The target is a probable redox protein of the C_GCAxxG_C_C family from Rhodocyclales, or possibly one domain of it: MDRHIHSAQSKAEEAFDGGLYCAESVVRALVGTSADADLLTRAATGFCSGMARTCGPCGALSGGIIGIGHVLGRAHAGKPVAAAYGAVQELIGEFERIFGARDCNRLLGCDLGSPEGQTIFREQQLHRRCREITALAAELATTAIARHLQPAEPAGA

The starting design was a 67-residue minibinder: MIEILYLLRKAFRKKVAADPDPQRPRNLKNQARLAIVEDGIRAYEGGEDGSTSFQRALARLQVVNAQ

The site centered on a mostly nonpolar patch of the target's helices, formed by L30, V71, I145, A146 and L149. Around it lay K11, loop residues I5 and T33, and the tail that includes Q150, P151 and E153. The binder covered the patch with its first and third helices, while its second helix reached the margins. All structures and outcomes here were computed, so every change in binding is a prediction rather than a measurement. Each trial edited the parent sequence, meaning the best design up to that point.

Trial 1 was K15R/L58K. K15, in the binder's first helix, formed a salt bridge with the target's E153, and L58, in the third, rested against the target's V71 and L149. The pair was computed to be favorable and entered the parent sequence. R15 lay against P151 and hydrogen bonded to its backbone and to Q150, while K58 kept the V71 contact and added a hydrogen bond to that residue's backbone. Both side chains offer a hydrocarbon stem with a polar tip, which may suit the rim of a nonpolar patch, though their contributions could not be separated.

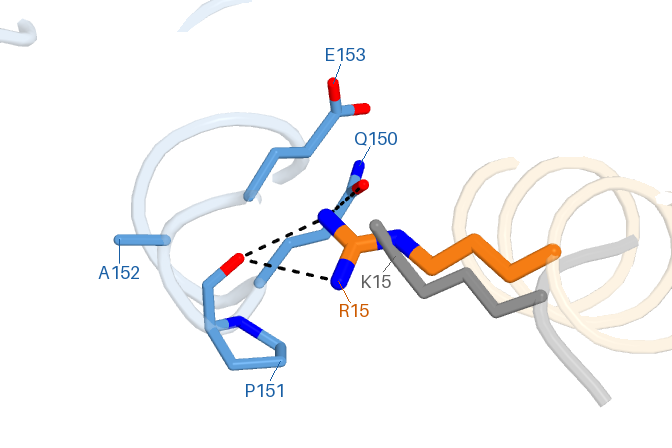
K15R near the target's Q150, P151 and E153, with the old side chain in gray, the new one in orange and target residues in blue. In every panel, a dashed line is a polar contact in that particular model; a bond that most other predictions lack is treated as absent in the text.

Trial 2 made the single edit Q55W in the third helix, where the glutamine only grazed the target's H70. Computed binding went up, and the edit was kept. W55 settled against both H70 and V71, although the binder's K58 gave up its hydrogen bond. The broad indole ring probably covered surface that glutamine had left exposed.

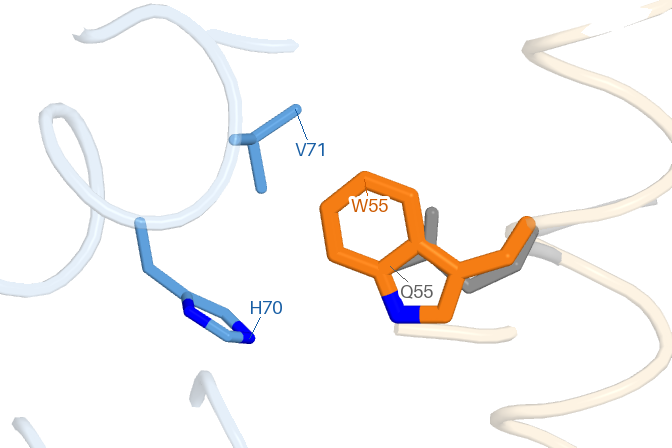
Q55W beside the target's H70 and V71.

Trial 3, Y6M, replaced a first-helix tyrosine that leaned on the target's I5. Predicted binding was essentially unchanged, so the parent sequence stayed as it was. Methionine made the same contact, suggesting that I5 needed a nonpolar partner more than an aromatic ring or a hydroxyl.

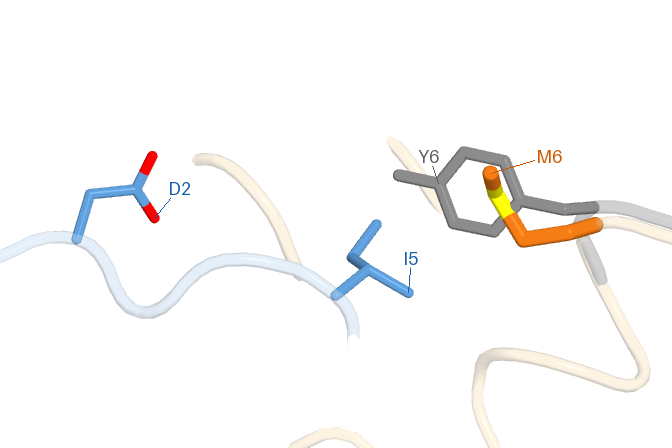
Y6M with the target's D2 and I5.

In trial 4, S51L changed a third-helix serine that sat against the target's T33. The variant was a poorer predicted binder and was dropped. Leucine touched S34 instead. A bulky nonpolar group may be an awkward fit beside this polar loop.

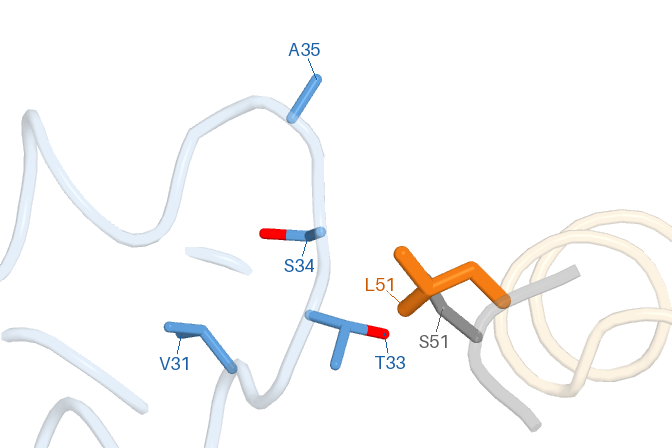
S51L next to the target's T33 and S34.

Trial 5 combined M1A/L8T. The binder's M1 lightly brushed the target's K11, L30, H70 and V71, while L8, in the first helix, nestled among A146, L149 and Q150. Computed binding fell sharply, and the variant could not be placed on the target with confidence. Both edits removed nonpolar bulk, and threonine is also less comfortable in a helix than leucine. Either edit could have been responsible, and neither was kept.

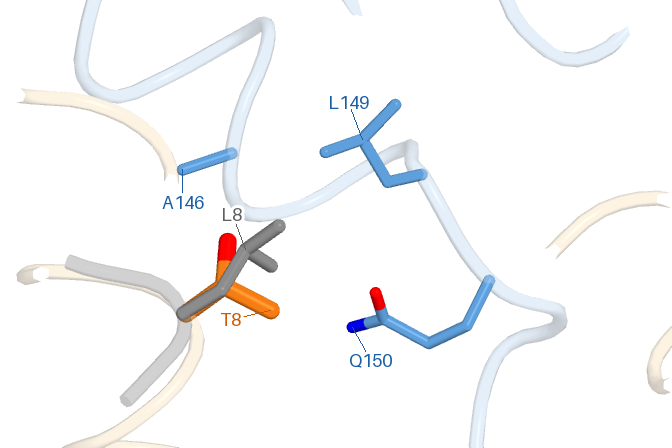
L8T with the target's A146, L149 and Q150.

Trial 6 was L8A/F54K, changing the same leucine along with a third-helix phenylalanine that lay on the target's V71 and L149. This was computed to be strongly unfavorable, with no reliable bound structure, and was discarded. The old side chains both met L149, from different helices. Shrinking one and putting a charge on the other plausibly dismantled the nonpolar center of the interface.

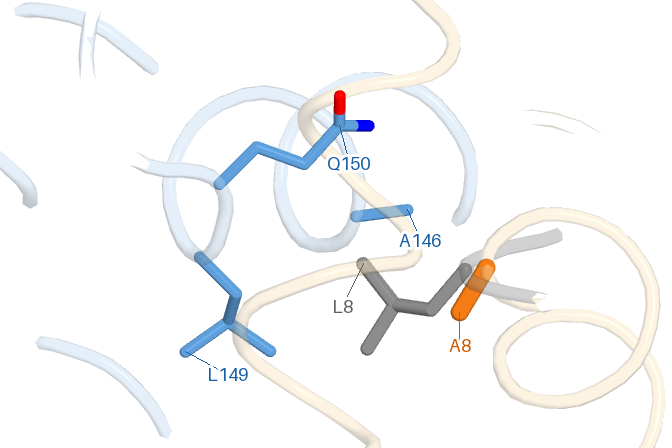
L8A near the target's A146, L149 and Q150, with the variant laid onto the earlier design's pose.

Trial 7 made L8Y alone, again at the position facing the target's A146, L149 and Q150. The variant was predicted to bind much more weakly and was not kept. Tyrosine still touched those residues and even hydrogen bonded to the backbone of A146. Its neighbors shifted, however: the binder's L7 lost T142 and A146, and F12 lost P151, while M1, E3 and I4 picked up contacts with I145 or T142. The larger ring seems to have changed how the whole helix sat, at a cost that a new hydrogen bond could not repay.

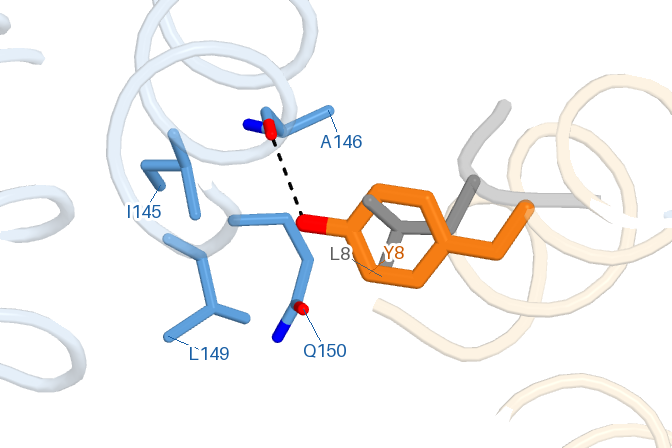
L8Y among the target's I145, A146, L149 and Q150.

Trial 8 paired D49H/F54W. D49, in the loop before the binder's third helix, hydrogen bonded to the target's T33, and F54 covered V71 and L149. The edits were expected to hurt badly and were left behind. No dependable binding arrangement emerged. Tryptophan may have been too large for the space, or histidine a poor partner for T33, but the trial could not distinguish these explanations.

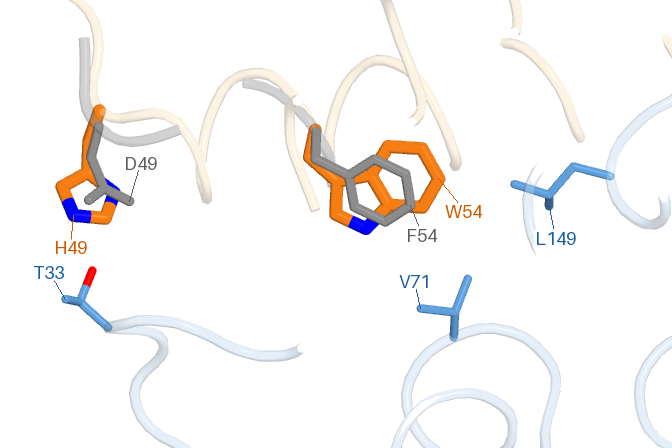
D49H/F54W with the target's T33, V71 and L149.

Trial 9 was R15I/S51T. In the current parent sequence, R15 hydrogen bonded to the target's Q150 and the backbone of P151 and formed a salt bridge with E153, while S51 touched T33. Computed binding went down, and the parent sequence stood. I15 only skimmed Q150, whereas T51 gained a hydrogen bond to T33. Losing arginine's polar network is a likely cause, although the threonine may have contributed too.

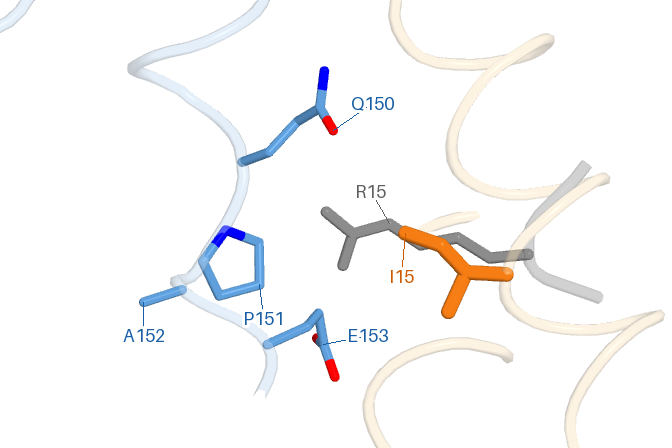
R15I near the target's Q150, P151 and E153.

Trial 10, R33K/E45P, altered the second helix. The binder's R33 rested on the target's P151, and E45 sat close to the like-charged D2. The result was a far poorer predicted binder and was set aside. Neither new residue held a steady contact. The binder's F12 and R15 also stopped packing against P151, and L8 left A146, despite new contacts from R26 and N30 to the target's tail. Lysine lacks arginine's flat end for lying against a proline ring, and a proline can distort the binder's helix, so both edits were suspects.

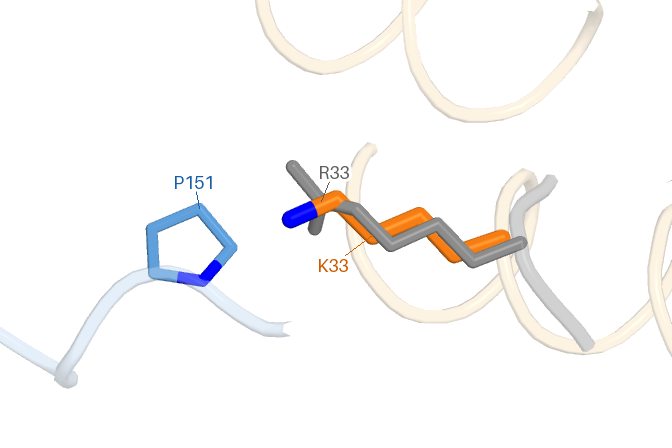
R33K beside the target's P151.

Trial 11 brought E3L/F12Y to the first helix. E3 touched the target's S7 and formed a salt bridge with K11, and F12 lay against Q150 and P151. The pair was computed to be about neutral and was not adopted. L3 traded the salt bridge for contacts with I5, S7 and A8, while Y12 retained Q150 but not P151. Gains and losses may simply have balanced.

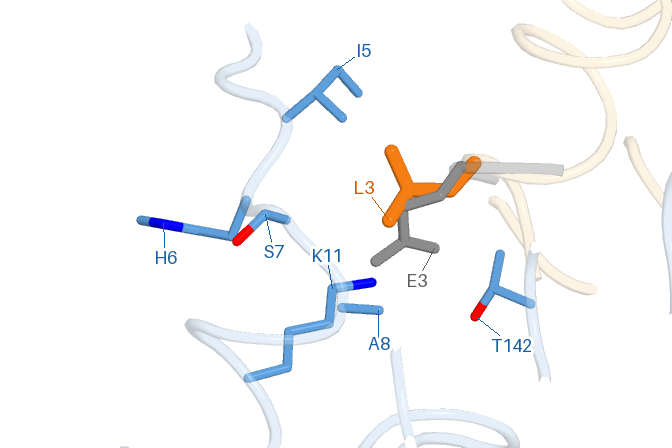
E3L with the target's I5, S7, A8 and K11.

In trial 12, Y44H replaced a second-helix tyrosine that was only just in reach of the target's H4 and I5. Computed binding held about level, leaving the parent sequence in place. Histidine made no lasting contact, and there had probably been little to lose.

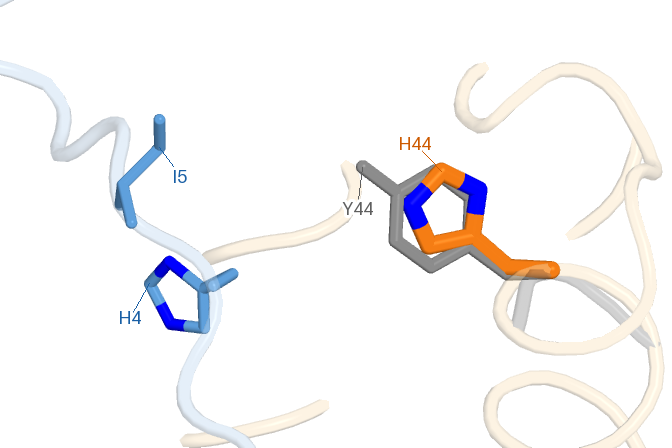
Y44H near the target's H4 and I5.

Trial 13 took E45P by itself, removing the glutamate near the target's D2. It was predicted to bind more weakly and was dropped. P45 made no steady contact. Any relief from charge repulsion was presumably outweighed by proline's disturbance of the helix. The loss was smaller than in trial 10, which suggests that R33K had added to the damage there.

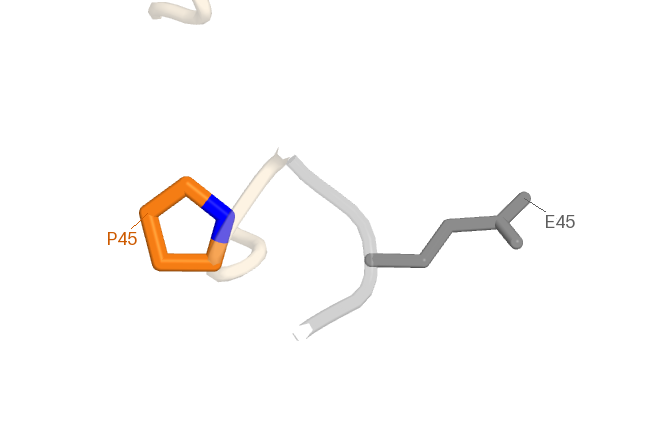
E45P, with the old binder laid onto the new pose and no target residue close enough to be drawn.

Trial 14, R26D, reversed the charge of a second-helix residue that touched the target's P154. It made no appreciable difference to predicted binding and was not carried forward. Aspartate had no consistent partner on the target, so this contact with the far end of the tail appeared dispensable.

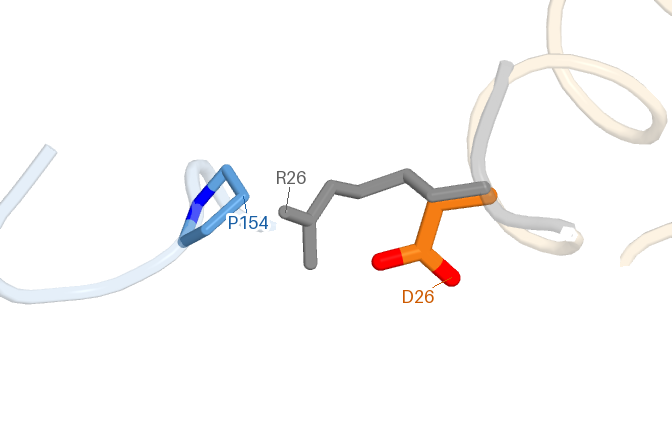
R26D with the target's P154.

Trial 15 joined Y6V/F12Y in the first helix, where Y6 met the target's I5 and F12 met Q150 and P151. Together they were expected to help, and both entered the parent sequence. V6 kept the I5 contact and Y12 kept Q150. Elsewhere, the binder's M1 gained V31 and H70, and Y44 closed on I5, while R15 no longer packed on P151 and S51 left T33. Similar shifts had accompanied the neutral trials 3 and 11, so the contacts did not really explain the gain. Neither edit was tried alone.

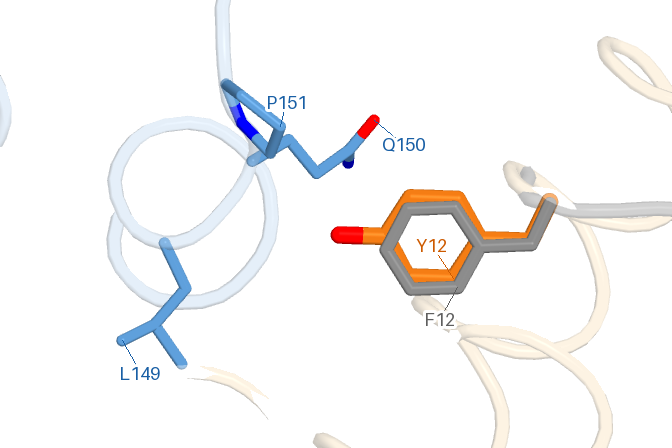
F12Y beside the target's L149, Q150 and P151.

Trial 16 was E3F/D49T, replacing the binder's partners in the salt bridge to K11 and the hydrogen bond to T33. This was computed to be unfavorable and was not kept. F3 spread across the target's H6, S7, A8 and K11, while T49 made only glancing contact with R3. The added packing apparently did not make up for the lost polar interactions. Since E3 had been replaced without net cost in trial 11, D49T may have mattered more, though it was not isolated.

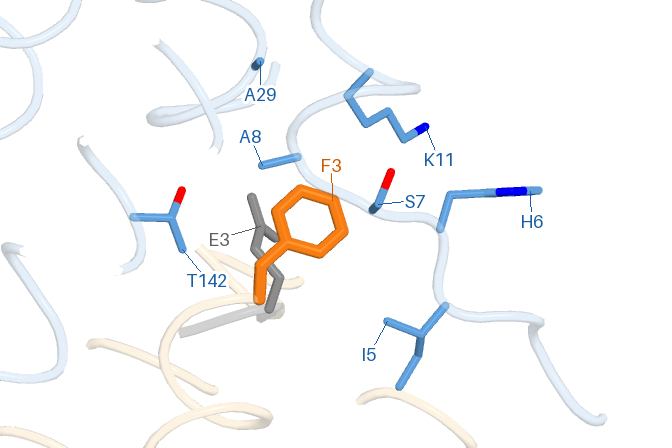
E3F with the target's H6, S7, A8 and K11.

Trial 17 changed adjacent first-helix residues with L7T/L8W. L7 lay on the target's T142 and A146, and L8 on A146, L149 and Q150. Computed binding dropped steeply, no trustworthy complex was obtained, and the pair was discarded. Tryptophan may have crowded position 8, as tyrosine seemed to, while threonine reduced the nonpolar surface next door.

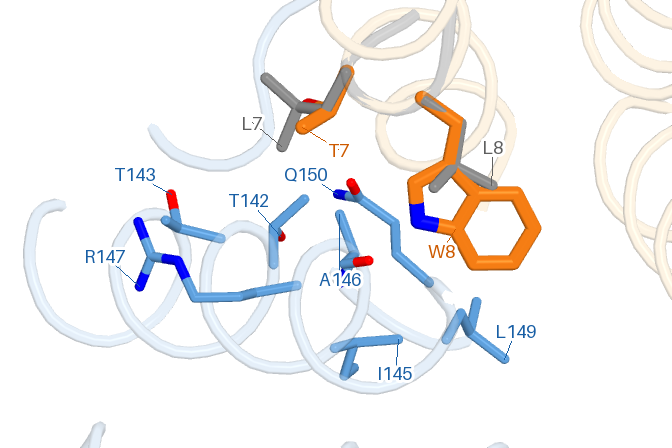
L7T/L8W near the target's T142, A146, L149 and Q150, with the variant laid onto the earlier design's pose.

Trial 18 was G50T/W55G, in the third helix. G50 scarcely reached the target's T33, and W55 rested on H70. The variant was a poorer predicted binder, so the parent sequence remained. Neither new residue kept a steady contact. The binder's D49 lost its hydrogen bond to T33, and K58 exchanged packing on V71 for a hydrogen bond to its backbone. Removing the tryptophan fits the lesson of trial 2, but glycine could also have loosened the helix, and G50T may have disturbed the preceding loop.

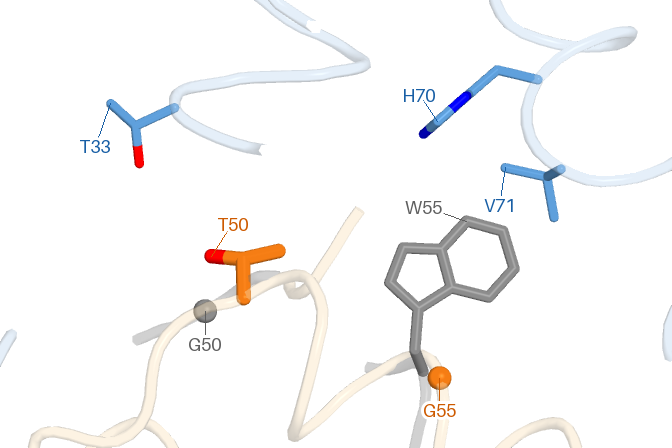
G50T/W55G with the target's T33, H70 and V71.

The best design overall came from trial 15 and carried Y6V/F12Y/K15R/Q55W/L58K. It was predicted to bind far more tightly than the starting design, with a confidently modelled interface: MIEILVLLRKAYRKRVAADPDPQRPRNLKNQARLAIVEDGIRAYEGGEDGSTSFWRAKARLQVVNAQ

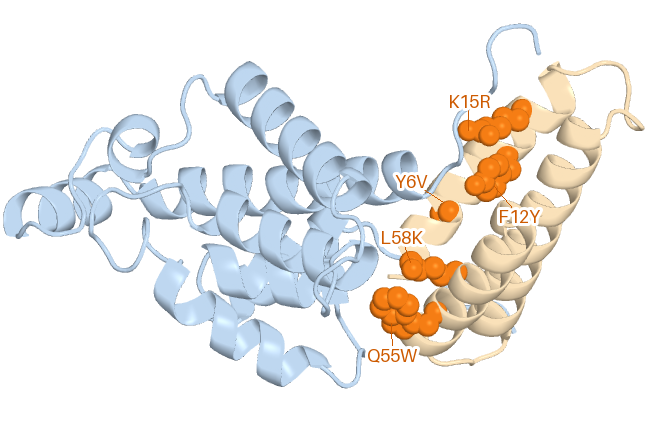
The whole final complex, with the target in pale blue, the binder in pale orange and side chains that differ from the start as orange spheres.

For this target, the predictions favor a closely fitted nonpolar center. Binder residues I4, L7 and L8 covered the target's helix from T142 to L149, while M1 and F54 met V71. Leucine was the preferred side chain at position 8, where every replacement, smaller or larger, came with a large predicted loss. Phenylalanine looks safest at 54, though it was only changed alongside other edits.

Around that center, the predictions favor a broad aromatic at 55 against the target's H70, arginine at 15 for Q150, P151 and E153, and arginine at 33 against P151. The best design also had lysine at 58 beside V71, valine at 6 against I5 and tyrosine at 12 against Q150, each introduced as part of a pair. Near the target's T33, aspartate at 49 and a small serine at 51 are worth keeping, while positions 26 and 44 appear more forgiving. The changes to avoid are resizing or charging the central side chains, putting proline in the second helix, and adding contacts at the expense of how the first helix sits on the target.